# Substitutions in a nanobody directed at a Bacteroidales lipocalin-like domain-containing protein

Target, a lipocalin-like domain-containing protein from Bacteroidales: MVCMTWGCDKKWPINGNLDGYWQLMTVETKANGTKTDCHRMYMGIQLHMVELTDLGGNGYKSFFGEFSYDEDQDIVIIKNLKGKNATSDDGQLAAIPDLNPYGINAQETVFKVVKADGKALILESDYARLTLRSF

Starting nanobody (numbered sequentially, as is the target): QVQLVESGGGLVQAGGSLRLSCAASGRTVSNYPMGWFRQAPGKEREFVAVVFSIGGATDYAHSVKGRFTISRDNAKNTVYLQMNSLKPEDTAVYYCAVALADSSGRTEYYWGQGTQVTVSS

Computed backbone of the complex, before any changes:
């Protein structure tokens, strides 16, 4: 039974097939078509939050921010990305160049959902096309 | 300063099991990815398993998937690696790691001293 009350809707994922943790496999920049293979970089999606994580020793920063998914229009908005820090400066907005390795070049980015079948996730903005895989 | 202390290594026969523990001290690590790496003699340190901070998501190297299980106990500031169906090729020094920001804000692994796991045939 699908429960329609306030206390029962937590089984209905608000992000649908986008929910979960994804490995970022490639970033293709649209201006010049440059395609970069990513090494152990990740995007986690849960509720209204997104986490961008470098576990590959690439020397990039890691961030969390706001995530929203409009299922009817099949668009994603990622905004307010802030650096992760264990002790200080949490809540500082990311410098844009630090976001570029993740295929993001603005504080607010709108992505079209090109593919989301639970195993593959492809997001496309005016700046870049991101290919992600479940793991 | 974070300190990571691994324990639980030892000698075990093929097909056996071991459970590794890694206790973190000096700071709370619950908001950061933690993982296990291993290094066999003459080889580079390789990824084994990671547990993420959001949602408890986990990932594994292909060679250990289905046999090893990573978990964490945030109340104890500790990560575990349950290793089942051990094979001689699992023989290595196992290192615990936590992914923290360095002074420039870049994500870096901070490592424990390692614990030896030896699997005899």
């Amino acid at each position: 039974m699908v429960c329609m009350t306030w206390g029962c809707d937590k089984k209905w994922p608000i992000n649908g097939n986008l929910d979960g943790y994804w490995q970022l496999m490639t970033v293709e920049t649209k201006a010049n078509g440059t395609k970069t293979d990513c090494h152990r970089m990740y995007m986690g999606i849960q509720l209204h939050m997104v986490e961008l994580t470098d576990l590959g020793g690439n020397g990039y920063k890691s961030f969390f921010g706001e995530f929203s998914y409009d299922e009817d229009q099949d668009i994603v908005i990622i905004k307010n990305l802030k650096g992760k820090n264990a002790t200080s400066d949490d809540g500082q907005l990311a410098a844009i160049p630090d976001l570029n390795p993740y295929g993001i070049n603005a504080q607010e980015t709108v992505f079209k959902v090109v593919k989301a079948d639970g195993k593959a996730l492809i997001l496309e903005s005016d700046y870049a096309r991101l290919t992600l895989r479940s793991f | 300063q974070v300190q990571l202390v691994e324990s639980g290594g030892g000698l075990v026969q093929a097909g056996g099991s071991l459970r590794l523990s890694c206790a973190a001290s000096g700071r709370t690590v619950s908001n950061y990815p933690m993982g296990w790496f291993r290094q066999a003699p003459g080889k580079e340190r390789e990824f084994v398993a990671v547990v993420f901070s959001i949602g408890g998501a986990t990932d594994y190297a292909h060679s250990v998937k289905g046999r090893f299980t990573i978990s964490r106990d945030n109340a104890k500031n500790t990560v575990y690696l349950q290793m089942n169906s051990l094979k001689p090729e699992d023989t290595a020094v196992y290192y615990c790691a936590v992914a923290l920001a360095d002074s420039s804000g870049r994500t870096e692994y901070y490592w424990g001293q390692g614990t030896q796991v030896t699997v005899s045939s």

All structures and binding effects described here were computed, and none was measured.

## Step 1: F52→M

In silico, F52→M lowered affinity relative to the parent, the best design so far. In the binder's CDR2, F52 had rested against target Y21, Y42, L55 and F135. Methionine is also hydrophobic, but its flexible chain may have filled this largely aromatic patch less well. The variant could not be placed reliably on the target and was discarded.

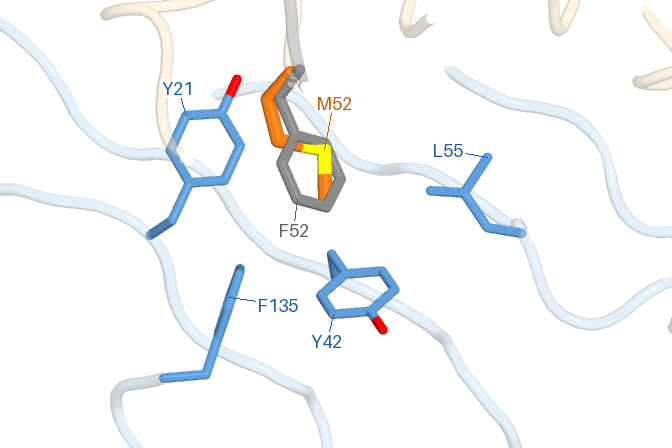
F52→M beside target Y21, Y42, L55 and F135, with the old side chain gray, the new one orange and target residues blue. In every panel, a dashed line is a polar contact in that particular model; some don't hold up in repeat predictions, and the text doesn't count them.

## Step 2: S53→R, R106→T and Y109→R

With S53→R, R106→T and Y109→R, predicted affinity was lower than the parent's. Binder S53 had hydrogen-bonded to target E51, while CDR3 residues R106 and Y109 had lain against target G59 and L55, respectively, bonding to their backbones. Arginine may have been a poor partner for leucine, but no dependable pose emerged to test this, and the parent was retained.

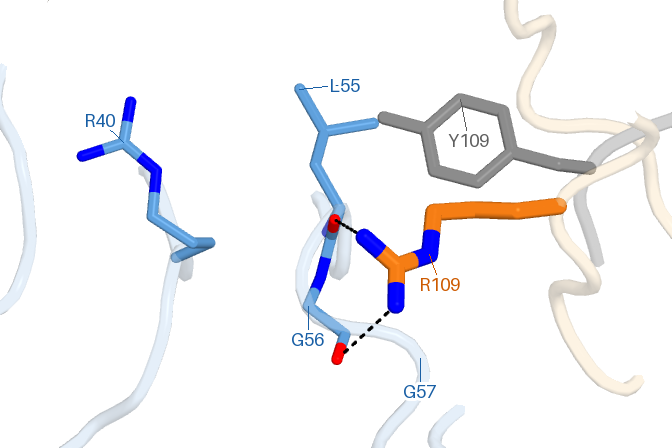
Y109→R with target R40, L55, G56 and G57.

## Step 3: R106→H

R106→H produced weaker predicted binding and was dropped. Histidine is shorter than arginine and usually uncharged, so it may have been unable to maintain the contact and hydrogen bond with target G59. Its placement remained uncertain.

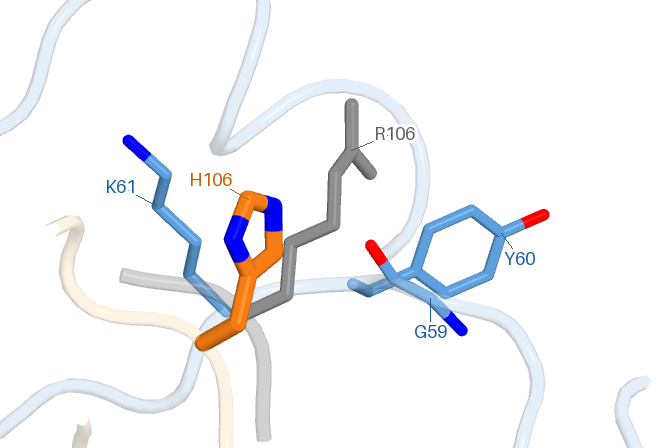
R106→H with target G59, Y60 and K61.

## Step 4: F52→Y, R106→Y and T107→S

The binder with F52→Y, R106→Y and T107→S underperformed the parent in the prediction and was set aside. The substitutions added a hydroxyl at the hydrophobic patch, replaced the arginine beside target G59 and trimmed CDR3 residue T107, which had hydrogen-bonded to target S62 and the Y60 backbone. Without a credible complex, their effects could not be separated.

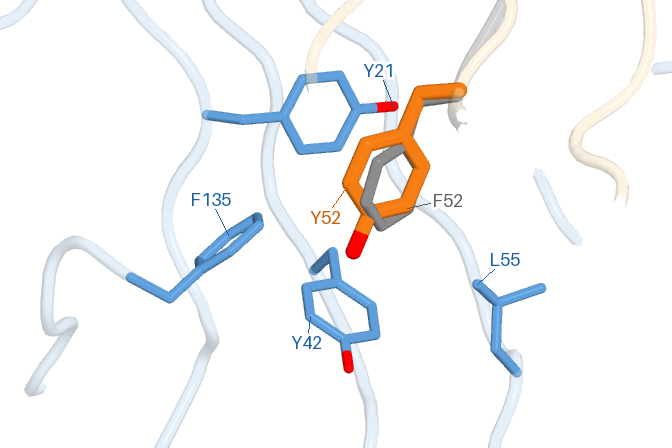
F52→Y, overlaid on the parent's pose, with target Y21, Y42, L55 and F135.

## Step 5: F52→M, S53→Y and S104→A

Set against F52→M, S53→Y and S104→A, the parent held the advantage in modelled binding and was kept. Binder S104, in CDR3, had only grazed target K61, so the repeated loss of F52 or the new bulk near target E51 seemed likelier causes. No convincing binding mode was found.

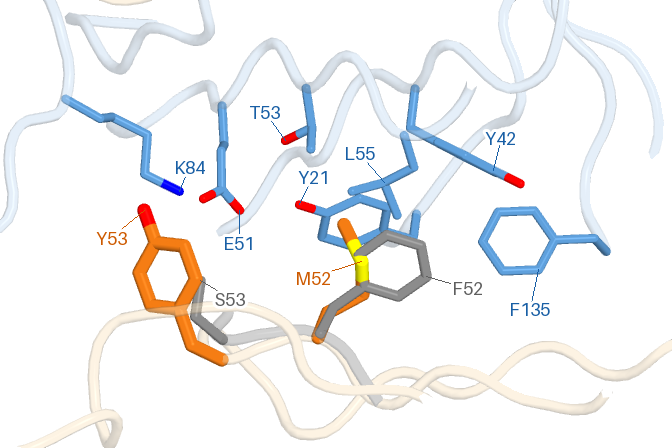
F52→M and S53→Y, overlaid on the parent's pose, with target Y21, Y42, E51, L55 and F135.

## Step 6: S53→P

The calculations indicated that S53→P should reduce affinity, and it was not adopted. Proline has neither a hydroxyl nor a backbone NH to donate a hydrogen bond to target E51, and it may also have distorted CDR2. The variant's position on the target was unresolved.

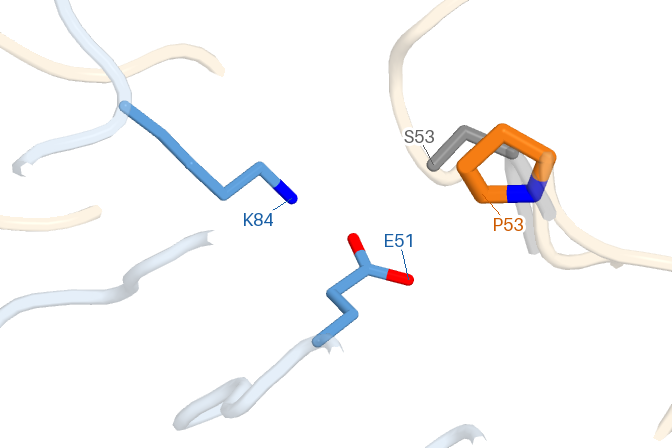
S53→P with target E51 and K84.

## Step 7: F52→M, I54→W and Y109→W

For the variant combining F52→M, I54→W and Y109→W, predicted affinity was far higher than the parent's. In CDR2, I54 had packed against target Y21, Q46 and E51. W54 spread across Y21 and the strand residues G44, I45 and Q46, and formed hydrogen bonds with Y21 and E51. Glycine's lack of a side chain plausibly left room for the broad indole ring, which also offers an NH donor.

Binder M52 and W109 preserved their predecessors' contacts, and S53 gained a hydrogen bond to target Y21. Since F52→M alone had been unfavorable, the gain probably involved one or both tryptophans. The contacts pointed to W54, although it was never introduced alone. This variant became the parent.

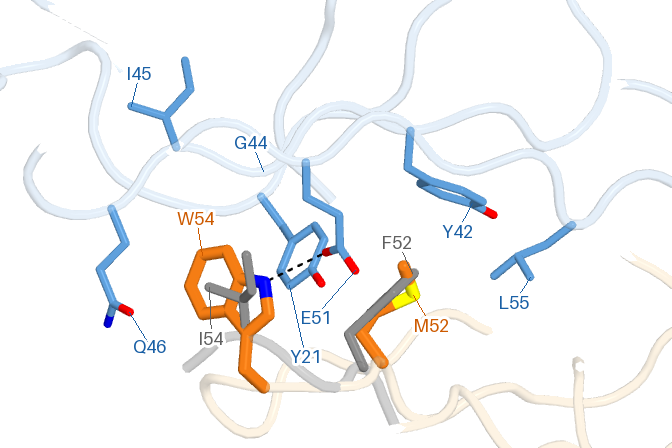
I54→W and F52→M with target Y21, Y42, G44, I45, Q46, E51 and L55.

## Step 8: V50→F, W54→V and T107→D

V50→F, W54→V and T107→D together produced much weaker computed binding, with no trustworthy pose, and were rejected. Valine could offer neither the surface nor the side-chain hydrogen bonding of W54. The variant also enlarged CDR2 residue V50, which had only brushed target L55, and placed a charge near target S62, so the loss could have had several sources.

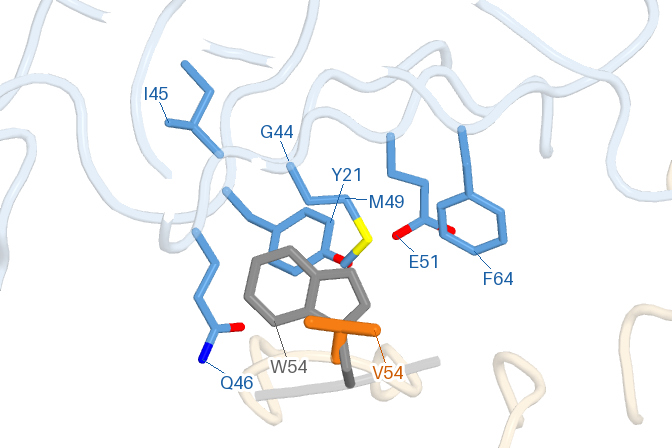
W54→V with target Y21, G44, I45, Q46 and E51.

## Step 9: P33→S, D59→T and R106→S

The binder carrying P33→S, D59→T and R106→S fell far short of the parent in predicted affinity. P33, in CDR1, had packed against target L55; D59, in CDR2, had hydrogen-bonded to target Y42 and contacted F135. Losing the proline ring, the carboxylate or the arginine's reach toward target G59 could each have mattered. No reliable complex was obtained, and the parent stood.

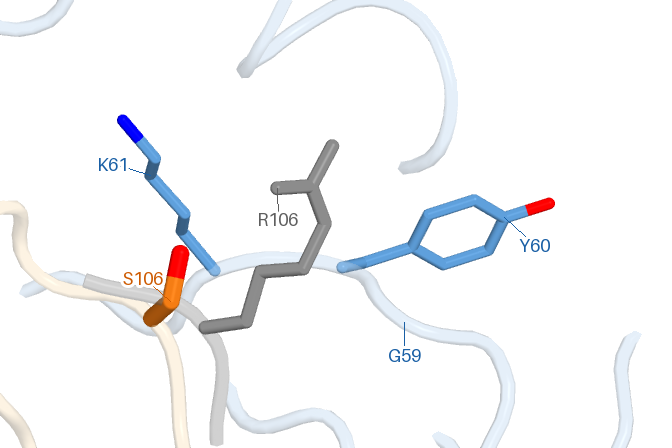
R106→S, overlaid on the parent's pose, with target G59, Y60 and K61.

## Step 10: M52→K, S104→Q and G105→D

The modelled comparison of M52→K, S104→Q and G105→D with the parent strongly favored the parent, which was retained. Lysine brought a charge to the hydrophobic patch, where burial would probably be costly. In CDR3, the S104 backbone had bonded to target K61, and G105 had lightly touched target K61 and S62. The new contacts could not be established.

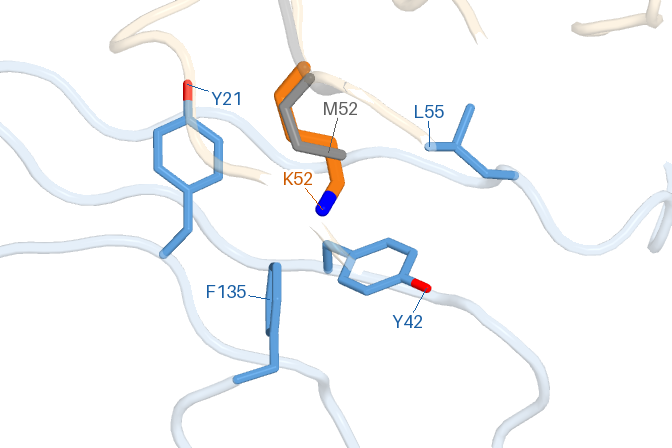
M52→K with target Y21, Y42, L55 and F135.

## Step 11: T58→A

In silico, T58→A raised affinity, and it was carried forward. This CDR2 position made only marginal contact with target F135 before and after, and binder S53 lost a hydrogen bond to target Y21. The contacts therefore did not explain the gain.

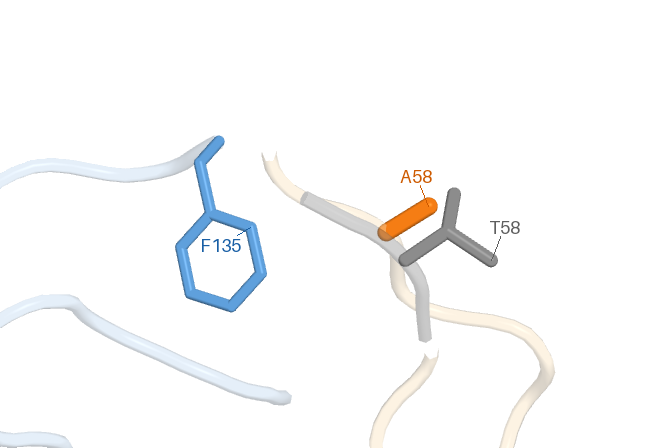
T58→A with target F135.

## Step 12: S53→R, D59→S and R106→Y

With S53→R, D59→S and R106→Y, predicted affinity was much lower, and the parent was kept. Binder R53 exchanged a backbone hydrogen bond to target Y21 for a salt bridge with E51. Binder Y106 extended its packing from target G59 to Y60 and K61, and A101 gained contact with target K84.

However, binder S59 retained only the contact with target F135, losing the aspartate's hydrogen bond to Y42 and its salt bridge with R133. Binder T107 also lost its backbone bond to target Y60. The new contacts apparently did not compensate, suggesting that the carboxylate was valuable.

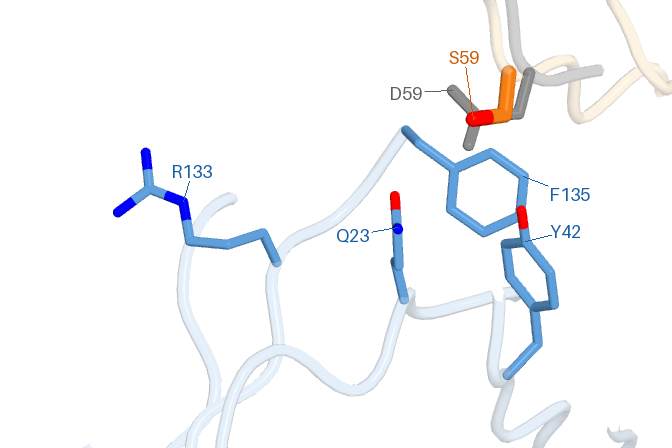
D59→S with target Q23, Y42, R133 and F135.

## Step 13: A101→V, D102→Q and T107→Q

The CDR3 substitutions A101→V, D102→Q and T107→Q produced tighter predicted binding, giving a new parent. V101 packed against target K84 as well as N85, which alanine had already reached. Q102 grazed target N85, whereas D102 had made no persistent contact.

Q107 gave up the backbone bond to target Y60 but kept a hydrogen bond to S62, added one to K84 and packed against L55, consistent with glutamine's longer reach. The backbones of binder S103 and G105 also gained bonds to target N85 and the S62 backbone, respectively. The loop appeared to have resettled, and no single substitution could be credited.

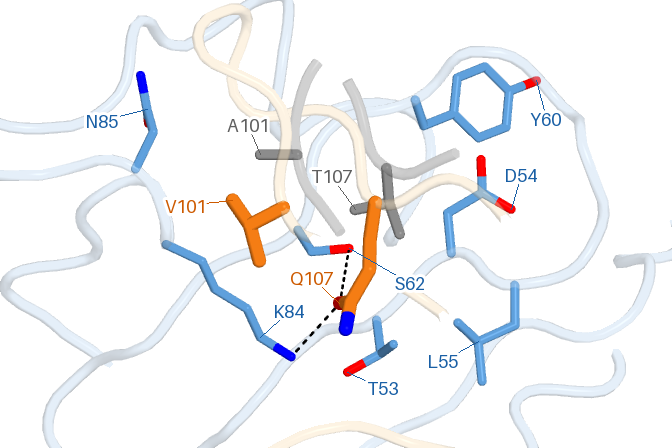
T107→Q and A101→V with target L55, Y60, S62, K84 and N85.

## Step 14: M52→S, V101→Q and R106→N

The binder with M52→S, V101→Q and R106→N was predicted to underperform the parent by a wide margin and was discarded. Serine was probably too small and polar for the hydrophobic patch. The other substitutions altered the packing partners of target K84, N85 and G59, but an uncertain pose left their roles open.

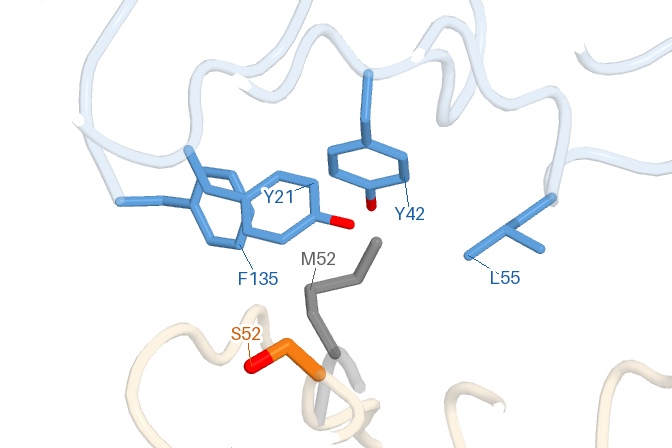
M52→S, overlaid on the parent's pose, with target Y21, Y42, L55 and F135.

## Step 15: P33→L, Q102→Y and G105→E

Against P33→L, Q102→Y and G105→E, the parent had a large advantage in computed binding and remained in place. Leucine changed the contact with target L55, and tyrosine added bulk near target N85. Glutamate may have disfavored the conformation that let binder G105 pair with the target S62 backbone, although no well-defined complex was available to confirm this.

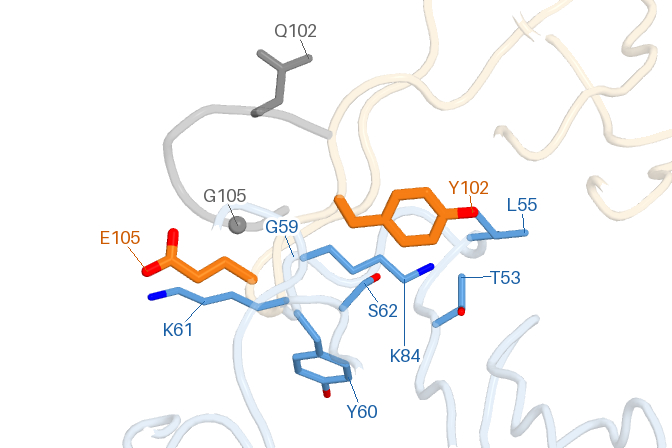
Q102→Y and G105→E, overlaid on the parent's pose, with target Y60, K61, S62 and K84.

## Step 16: P33→L, V50→M and S104→R

In the model, P33→L, V50→M and S104→R sharply lowered affinity and were not retained. Larger side chains at binder positions 33 and 50 may have crowded target L55, while R104 put a positive charge near target K61. Both explanations remained tentative because the variant could not be positioned with confidence.

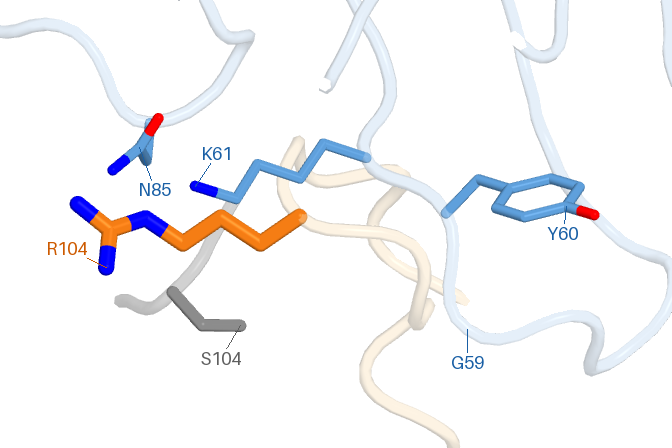
S104→R, overlaid on the parent's pose, with target G59, Y60, K61 and N85.

## The resulting design

The best design arose at step 13 and carried F52→M, I54→W, T58→A, A101→V, D102→Q, T107→Q and Y109→W. Its interface was modelled with confidence, and its predicted binding was far stronger than that of the starting nanobody.

Final sequence: QVQLVESGGGLVQAGGSLRLSCAASGRTVSNYPMGWFRQAPGKEREFVAVVMSWGGAADYAHSVKGRFTISRDNAKNTVYLQMNSLKPEDTAVYYCAVALVQSSGRQEWYWGQGTQVTVSS

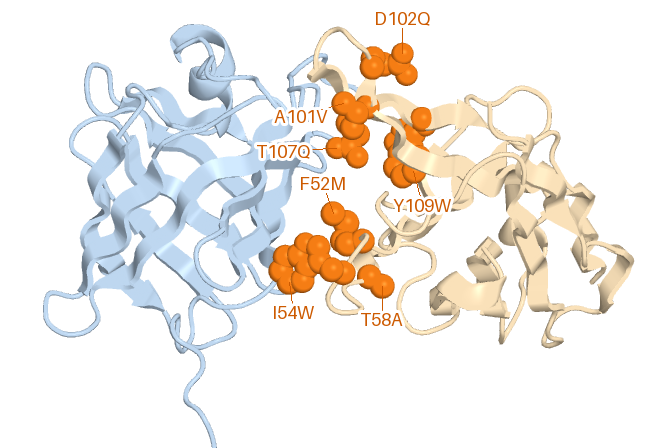
The final complex, with the target pale blue, the binder pale orange and side chains differing from the start shown as orange spheres.

## What the predictions favored for this target

In CDR2, the predictions favored a large hydrophobic residue at position 52 against target Y21, Y42, L55 and F135, with methionine succeeding only alongside W54 and W109. They favored tryptophan at 54, covering target G44 and Q46 and bonding to Y21 and E51, alanine at 58, and aspartate at 59 facing target Y42 and R133.

Target L55 was enclosed by binder P33, M52, Q107 and W109. Elsewhere in CDR3, the preferred design had a compact hydrophobic residue at 101 against target K84 and N85, glycine at 105 pairing with target S62, and arginine at 106 over target G59. The long, neutral polar side chain at 107 reached target S62 and K84. In the framework, F47 packed against target R40, while K65 lay near the like charge of target R133, a possible liability that was not tested.

The predictions argued against proline at binder position 53 and histidine at 106. Charged or small polar residues at 52, a small residue at 54, bulk at 50 and replacement of P33, D59 or G105 also appeared best avoided, though that evidence came only from combined substitutions.